The target is the Alba-like domain-containing protein from Nitrososphaerota, a predicted DNA/RNA-binding protein whose sequence here may be one domain of a longer chain. Alba proteins are small nucleic-acid-binding proteins, best known from archaea. Every structure and every outcome described here comes from computation; nothing has been tested at the bench.

Target sequence: MSYAMSALIQLTHSGEIIIKARGLSISRAVDVAEIVTKRLGNGAYDIKDIKIDTEKLGTGDEIRSVSTIDIVVAKK

The site combines helix residues, among them Tyr3, Ser6, Ala7, Gln10, Ser25, Arg28 and Ala29, with a strand running from Glu16 to Ala21. It therefore offers an aromatic ring, a greasy patch (Ile17, Ile19), a few charges and a strand edge that can pair with another backbone.

The binder is a nanobody, numbered sequentially along the chain shown.

Starting binder sequence: QVQLQESGGGLVQPGGSLRLSCAASGTDKLSLNAGWYRQAPGKERELVASIFTGGITIYAESVEGRFTISRDNVKNTLYLQMNSLKPEDTAMYYCRDMIRGSWGQGTQVTVSS

In silico complex, binder last:
Amino acid sequence: MSYAMSALIQLTHSGEIIIKARGLSISRAVDVAEIVTKRLGNGAYDIKDIKIDTEKLGTGDEIRSVSTIDIVVAKK
Amino acid sequence: QVQLQESGGGLVQPGGSLRLSCAASGTDKLSLNAGWYRQAPGKERELVASIFTGGITIYAESVEGRFTISRDNVKNTLYLQMNSLKPEDTAMYYCRDMIRGSWGQGTQVTVSS
Repeated sequence: MSYAMSALIQLTHSGEIIIKARGLSISRAVDVAEIVTKRLGNGAYDIKDIKIDTEKLGTGDEIRSVSTIDIVVAKK
Repeated sequence: QVQLQESGGGLVQPGGSLRLSCAASGTDKLSLNAGWYRQAPGKERELVASIFTGGITIYAESVEGRFTISRDNVKNTLYLQMNSLKPEDTAMYYCRDMIRGSWGQGTQVTVSS
């Protein structure tokens, strides 16, 4: 809930925000986007884009992959 | 109690970079939810980047891809890396503990040719 309120505050100032998360935090980022657009925003905002990707972390033989998400939320 | 002190502002040309720091001190650590606001002359203070538990970050569209918020929990410090600076980024920049509501005193960033 506090994440969603902070996102809404940024939305009211800028009209468009990007929520970013990696790995295990991705489900929470989706929750925030859904709460803002479906519960808190009085229908004023939409999810405009979702980009998922993979980041490589580390070097050489210690490279590992982590999933990422960028969620664009903007005024209708 | 948490006291916040910003640093790293200054005068920079368009296209340049600055890294802002917000050192937290006092009896409490900086909260897990913290952010950077800015206020340009004649405008309202706006939240431009925030960071939360788990490393979730939220950016205003106007700074996404150019600004990166991060924190160092050992040093109890919040950072804002600002790249590809534009004249419209000129403002007083404030860090905030978004749980306690505490503000720093601000650091001026001026982008001009």

In the starting model, the binder's second loop (CDR2) does most of the work. Phe52 and Ile56 pack on the target's Tyr3, Ile58 packs on Ala7, Gln10, Ile17 and Ile19, and the backbones of Thr57, Tyr59 and Glu61 pair with the target's strand. Glu64, in the framework, forms a salt bridge with Lys20. This design is the first "current lead", and each round changes whichever lead stands at that point.

How does the current lead compare with a version carrying two mutations, Asn33 to Tyr in CDR1 and Gly55 to Glu in CDR2, in affinity for the target?
Result: The two are predicted to match closely, so the lead stays. Asn33 only grazes the target's Ser2 and Tyr3, whereas Tyr33 hydrogen-bonds to Ser6 and packs on it. Glu55 adds only loose contacts. Meanwhile Phe52 loses its packing on Ser6, and the backbones of Thr53 and Gly54 lose their bonds to Tyr3 and Ser25. The gains and losses plausibly cancel.

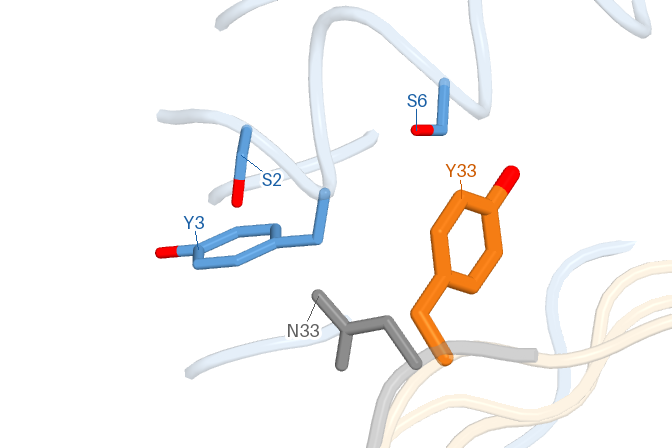
Close-up of Asn33 to Tyr, with the old side chain gray, the new one orange, and the target's Ser2, Tyr3 and Ser6 blue. Dashes in these pictures mark polar contacts in a single prediction; some don't hold up in repeat predictions, and the text doesn't count them.

Rate this pair as a modification to the binder's binding: Lys29 to Ile in CDR1 and Phe52 to Gly in CDR2.
Result: Beneficial, by prediction, and the pair is carried forward. Residue 29 has no steady contact with the target before or after. Phe52 gives up its packing on Tyr3 and Ser6, and Gly52 offers only a backbone hydrogen bond to Tyr3. Around it, however, Asn33 now packs on Tyr3, while Ser50 and the backbone of Ile56 hydrogen-bond to it. Perhaps removing a bulky ring lets these neighbors reach Tyr3, though the two mutations are not separated.

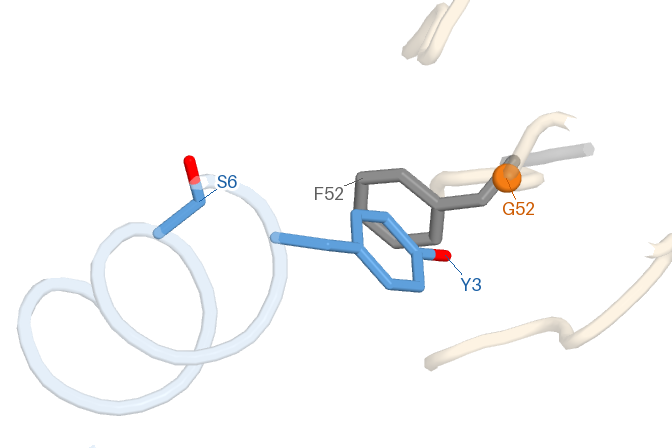
Close-up of Phe52 to Gly, with the target's Tyr3 and Ser6.

In what direction, if any, do Ser50 to Lys and Ile56 to Val, both in CDR2, move binding to the target?
Result: Sharply downward, according to the model, and the lead stays. In the lead, Ser50 hydrogen-bonds to Tyr3 through both side chain and backbone, and Ile56 packs on Tyr3, Arg28 and Ala29. With the pair in place, the model no longer settles on a trustworthy placement, so the new contacts cannot be read. A long, charged lysine in place of a small serine is a plausible culprit, but this round cannot prove it.

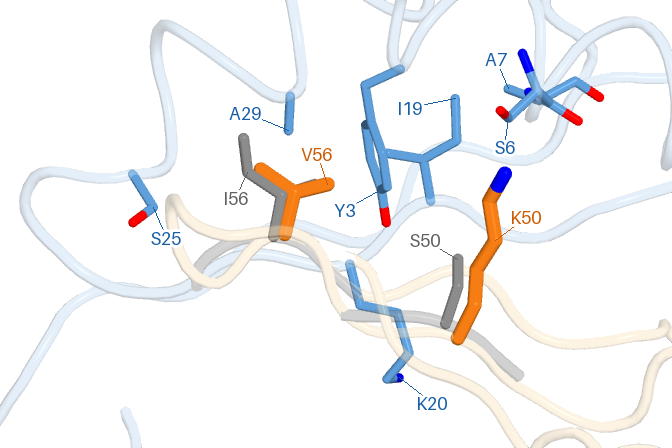
Close-up of Ser50 to Lys and Ile56 to Val, with target residues including Tyr3, Ser6, Ala7 and Lys20.

Does Ser50 to Gln, made alone, leave binding unchanged?
Result: No, predicted binding drops a long way, and the lead stays. Gln50 still packs on the target's Tyr3, but both of the hydrogen bonds that Ser50 makes there are gone. Glutamine is polar too, so the likelier problem is its greater size.

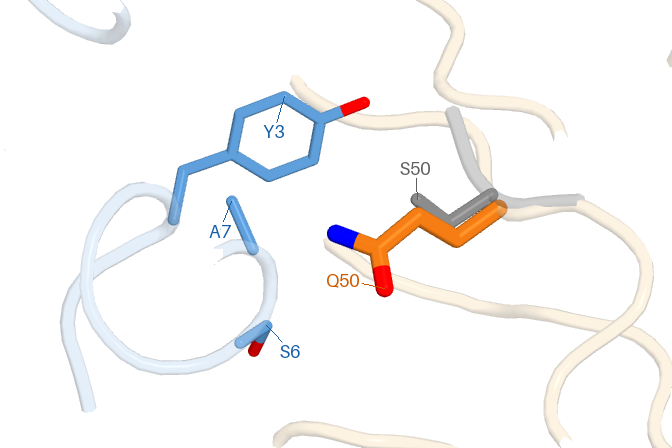
Close-up of Ser50 to Gln, with the target's Tyr3, Ser6 and Ala7.

How does the current lead fare against a version with Met98 to Ile, in CDR3?
Result: The mutant is predicted to fall short, and the lead stays. Both side chains make only slight contact with the target's Ser6, so the contacts do not explain the loss.

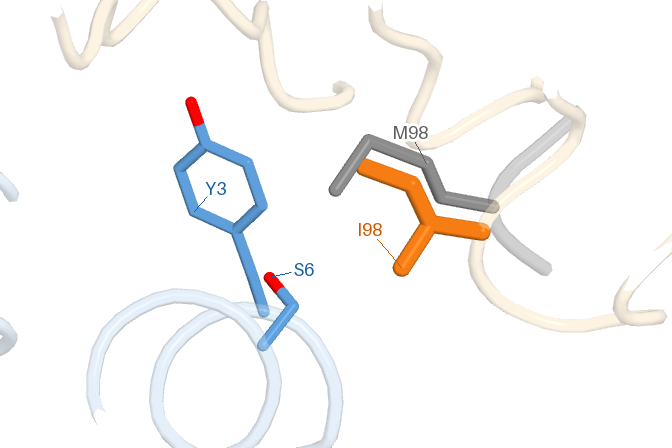
Close-up of Met98 to Ile, with the target's Tyr3 and Ser6.

Rate Thr57 to Asp, in CDR2, as a modification to the binder's binding.
Result: Harmful, by prediction, so the lead stays. The backbone pairing between residue 57 and the target's Lys20 survives. An acid near a lysine might be expected to help, yet no salt bridge appears, and the listed contacts do not account for the decline.

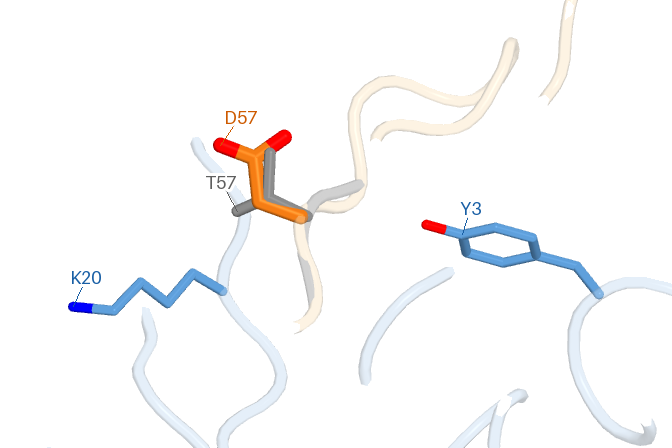
Close-up of Thr57 to Asp, with the target's Tyr3 and Lys20.

In what direction, if any, do Thr53 to Pro and Ile56 to Val, both in CDR2, move binding?
Result: Upward, the model predicts, and both are carried forward. Thr53 has no steady contact in the lead, while Pro53 packs on the target's Tyr3. Val56 keeps everything Ile56 has: the backbone hydrogen bond to Tyr3 and the packing on Tyr3, Arg28 and Ala29. The added nonpolar contact from proline may be what helps, but the pair is only tested together.

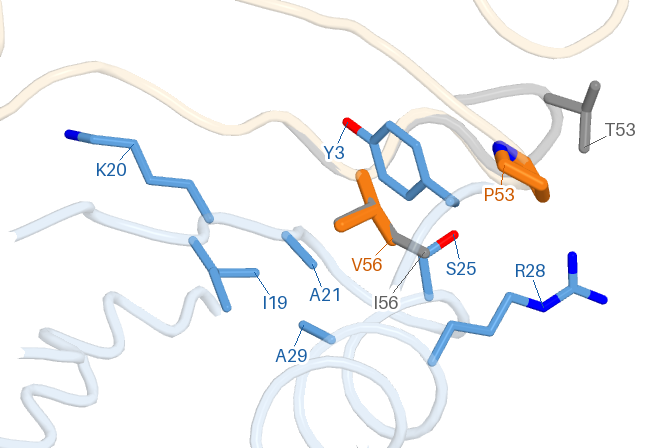
Close-up of Thr53 to Pro and Ile56 to Val, with target residues including Tyr3, Ser25, Arg28 and Ala29.

Does the combination of Val56 to Thr and Thr57 to Glu, in CDR2, leave binding unchanged?
Result: No, predicted binding falls heavily, and the lead stays. Thr56 keeps its backbone bond to the target's Tyr3 and its packing on Tyr3 and Ala29, but loses Arg28. Glu57 keeps the backbone pairing with Lys20, while the binder's Glu64 stops packing on that lysine. Threonine's added polarity may suit this packing spot less well than valine, though the round cannot divide the blame.

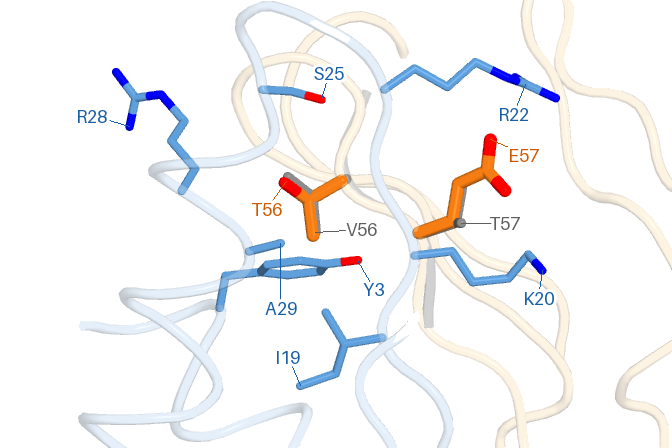
Close-up of Val56 to Thr and Thr57 to Glu, with target residues including Tyr3, Lys20, Arg28 and Ala29.

Met98 to Ile returns, now on the newer lead: how does this version compare in affinity?
Result: It is again predicted to fall short, and the lead stays. Ile98 touches the target's Ser6 as lightly as Met98 does. Some hydrogen bonds even appear elsewhere, from Asn33 to Ser2, from the backbone of Ile51 to Tyr3, and from the side chain of Thr57 to the backbone of Lys20. The contacts therefore leave the result unexplained.

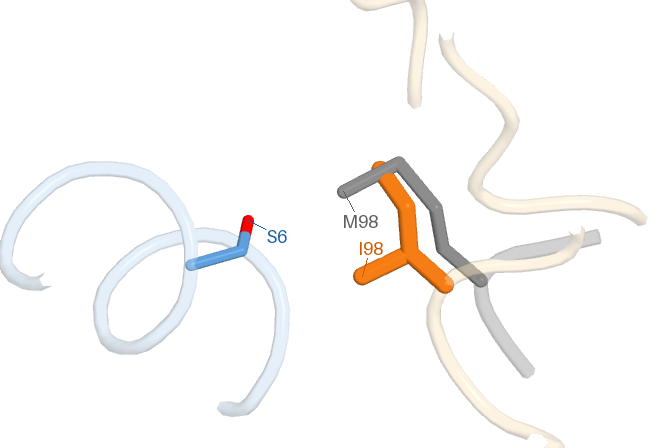
Close-up of Met98 to Ile on the newer lead, with the target's Ser6.

Rate Gly54 to Val together with Tyr59 to Asp, both in CDR2, as a modification to binding.
Result: Harmful, by prediction, and the lead stays. Val54 keeps the backbone bond to the target's Ser25 and adds packing on Arg28. Asp59 keeps its backbone pairing with Ile18 and gains a salt bridge with Lys20, but the packing of Tyr59 on that lysine is lost. Glu61 and Glu64 also stop packing on Ile18. One new salt bridge may not repay the loss of a large aromatic surface, though either mutation could be responsible.

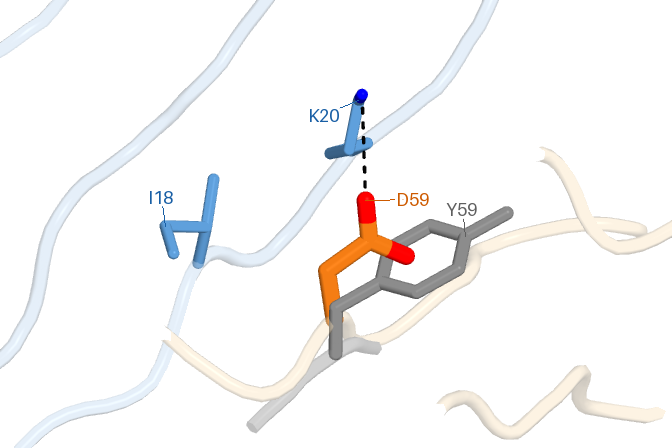
Close-up of Tyr59 to Asp, with the target's Ile18 and Lys20.

In what direction, if any, do Ser50 to Val and Gly52 to Gln, in CDR2, move binding?
Result: Downward, the model predicts, so the lead stays. Val50 packs on the target's Gln10 but makes neither of serine's hydrogen bonds to Tyr3. Gln52 does reach Tyr3, packing on it and bonding to its backbone, yet Val56 loses its contacts with the same residue. Valine cannot replace serine's side-chain hydrogen bond, which may matter here, but the two mutations are not separated.

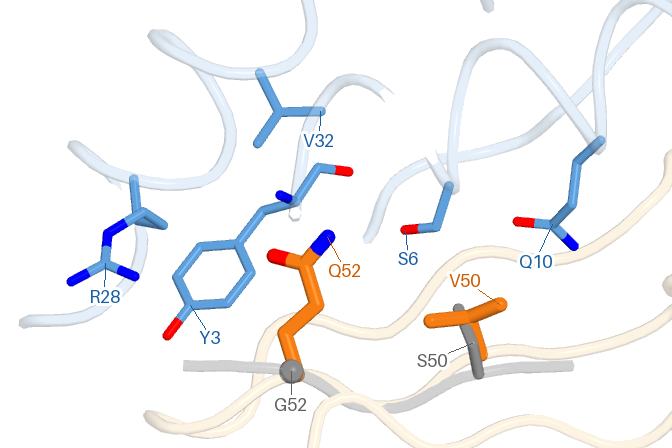
Close-up of Ser50 to Val and Gly52 to Gln, with target residues including Tyr3, Ser6, Gln10 and Arg28.

Does Ile51 to Trp, in CDR2, leave binding unchanged?
Result: Yes, essentially unchanged by prediction, and the lead stays. Both side chains only graze the target's Tyr3. The extra size and aromatic ring of tryptophan find no firm new contact, which fits the flat outcome.

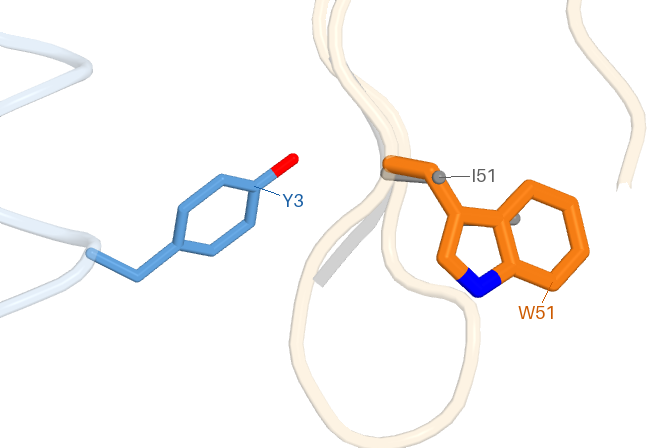
Close-up of Ile51 to Trp, with the target's Tyr3.

How does the current lead compare with a version carrying Ser50 to Ile alone?
Result: The mutant is predicted to fall far short, and the lead stays. Ile50 keeps the backbone hydrogen bond to the target's Tyr3 and packs on it, but the side-chain hydrogen bond is gone. Isoleucine is bulkier than serine and has no polar group to offer, a likely reason for the loss.

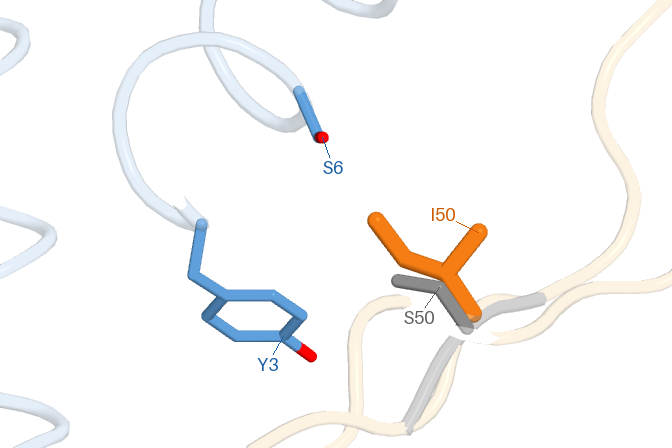
Close-up of Ser50 to Ile, with the target's Tyr3 and Ser6.

Rate Ser50 to Ala with Ile58 to Val, both in CDR2, as a modification to binding.
Result: Strongly harmful, by prediction, and the lead stays. Ala50 has no steady contact with the target, so both of serine's bonds to Tyr3 disappear. Val58 still packs on Ile17 and Ile19 but loses Tyr3 and Ala7, and the backbone of Gly52 lets go of Tyr3. Both replacements are smaller and reach less of the target, a plausible cause that cannot be assigned to one of them.

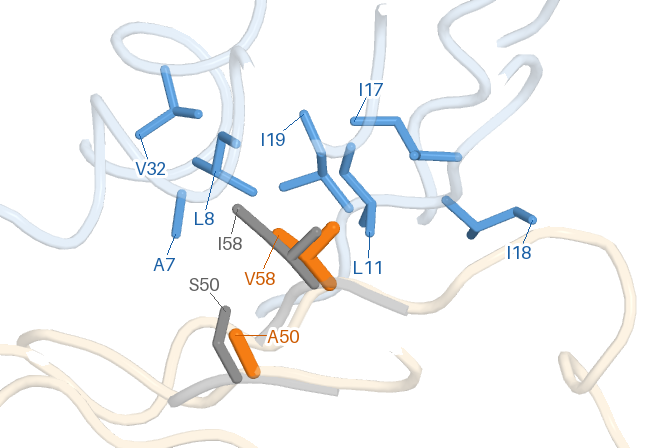
Close-up of Ser50 to Ala and Ile58 to Val, with target residues including Ala7, Ile17, Ile19 and Val32.

In what direction, if any, do Asn33 to Arg in CDR1 and Ser50 to Glu in CDR2 move binding?
Result: Steeply downward, the model predicts, and the lead stays. Arg33 packs on the target's Ser2 and Tyr3 and hydrogen-bonds to Ser6, as does Glu50, which also packs on Tyr3. Serine's two bonds to Tyr3 are lost, and Ile58 stops packing on Ile19. Two large charged side chains may fit poorly where smaller neutral ones sat, but their effects are not separated.

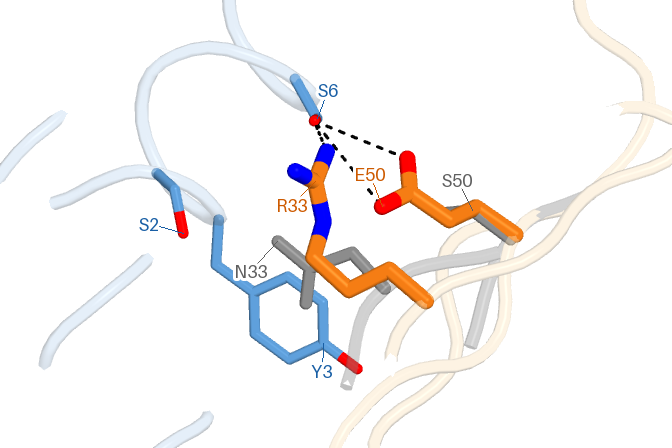
Close-up of Asn33 to Arg and Ser50 to Glu, with the target's Ser2, Tyr3 and Ser6.

Does pairing Ser50 to Asn with Thr57 to Tyr, in CDR2, leave binding unchanged?
Result: No, predicted binding goes down, and the lead stays. Asn50 keeps a side-chain hydrogen bond to the target's Tyr3 but loses the backbone one. Tyr57 keeps its backbone pairing with Lys20 and now packs on it too. Against that, Ile58 loses Ile19 and Glu61 loses its packing on Ile18. Both new side chains are larger, which may disturb these neighbors, though neither can be singled out.

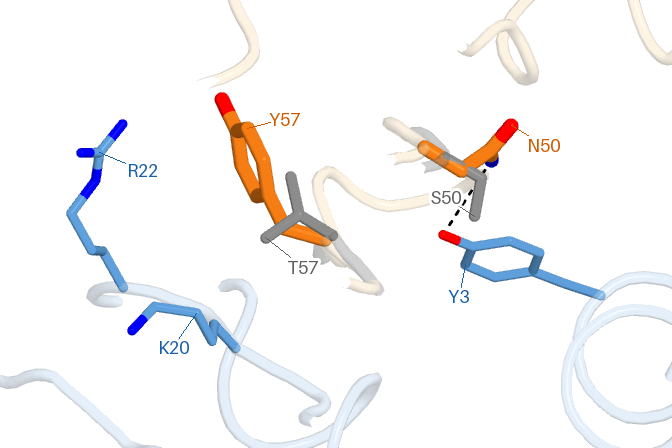
Close-up of Ser50 to Asn and Thr57 to Tyr, with the target's Tyr3, Lys20 and Arg22.

How does a version with Val56 to Ile and Ile58 to Thr, in CDR2, compare with the current lead?
Result: The two are predicted to match closely, so the lead stays. Ile56 repeats all of valine's contacts. Thr58 gives up the packing on the target's Ala7 and Ile19 but keeps Ile17, and it hydrogen-bonds to Tyr3 through side chain and backbone. Those polar contacts may offset the lost greasy ones.

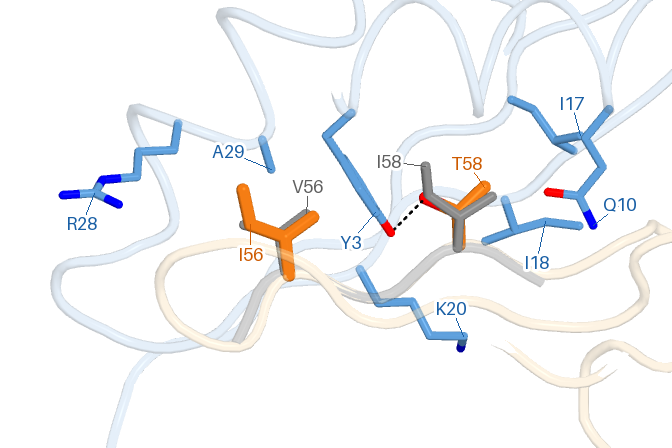
Close-up of Val56 to Ile and Ile58 to Thr, with target residues including Tyr3, Ile17, Arg28 and Ala29.

Rate Asn33 to Leu, in CDR1, as a modification to the binder's binding.
Result: Beneficial, by prediction, and it is carried forward. Leu33 packs on the target's Tyr3, just as Asn33 does. The backbone of Ile58 gains a hydrogen bond to Tyr3 and that of Glu61 pairs with Glu16, while Gly52 loses its backbone bond to Tyr3. A nonpolar leucine probably suits an aromatic neighbor better than a polar asparagine.

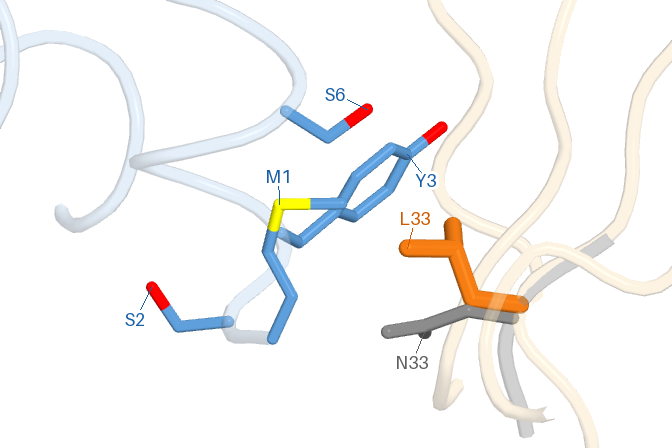
Close-up of Asn33 to Leu, with the target's Met1, Ser2, Tyr3 and Ser6.

In what direction, if any, does Leu32 to Glu, in CDR1, move binding?
Result: In no clear direction, the model predicts, and the lead stays. Neither side chain has a steady contact with the target, which fits the flat result.

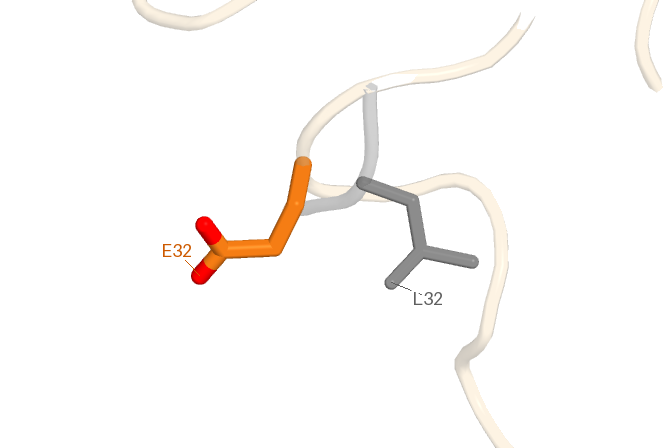
Close-up of Leu32 to Glu, where no target residue is close enough to be drawn.

The best design is therefore the lead that carries Lys29 to Ile, Asn33 to Leu, Phe52 to Gly, Thr53 to Pro and Ile56 to Val. It is predicted to bind far better than the starting design.

Final binder sequence: QVQLQESGGGLVQPGGSLRLSCAASGTDILSLLAGWYRQAPGKERELVASIGPGGVTIYAESVEGRFTISRDNVKNTLYLQMNSLKPEDTAMYYCRDMIRGSWGQGTQVTVSS

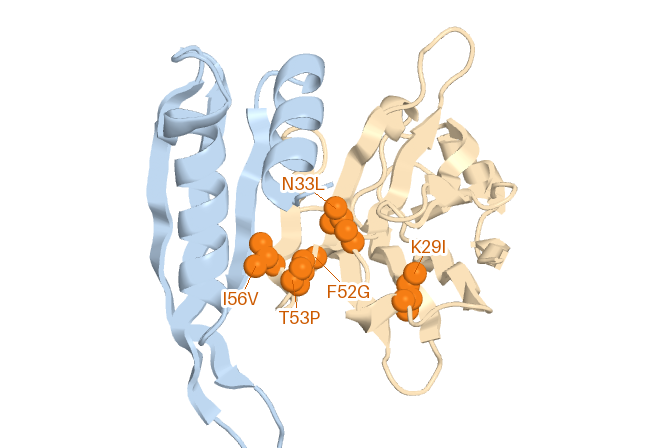
The whole final complex, with the target pale blue, the binder pale orange, and the side chains that differ from the start shown as orange spheres.

What does this target want from a binder? The predictions favor a close fit around its Tyr3. Position 50 is the most demanding: keep the small, polar serine. Gln and Ile each fail there alone, and Lys, Val, Ala, Glu and Asn all appear in pairs that lose. At 33, nonpolar Leu is favored on its own; Tyr is neutral in a pair, and Arg sits in a losing one. Gly52 and Pro53 each arrive in a winning pair, so their separate value remains uncertain.

At 56, Val or Ile keeps the packing on Tyr3, Arg28 and Ala29, while Thr appears only in a losing pair. Position 58 calls for a side chain that packs on the greasy patch, although Thr is tolerated alongside Ile56. Along the strand, the backbone pairing of 57, 59 and 61 is worth preserving. Thr57 is best left alone, since Asp fails there by itself and Glu and Tyr belong to losing pairs. Tyr59 and Glu64 both engage Lys20, and the one pair that replaces Tyr59 loses. Met98 is also best kept, for reasons the contacts do not show. Above all, the predictions advise against bulk or charge at position 50, and against assuming that an extra contact means tighter binding.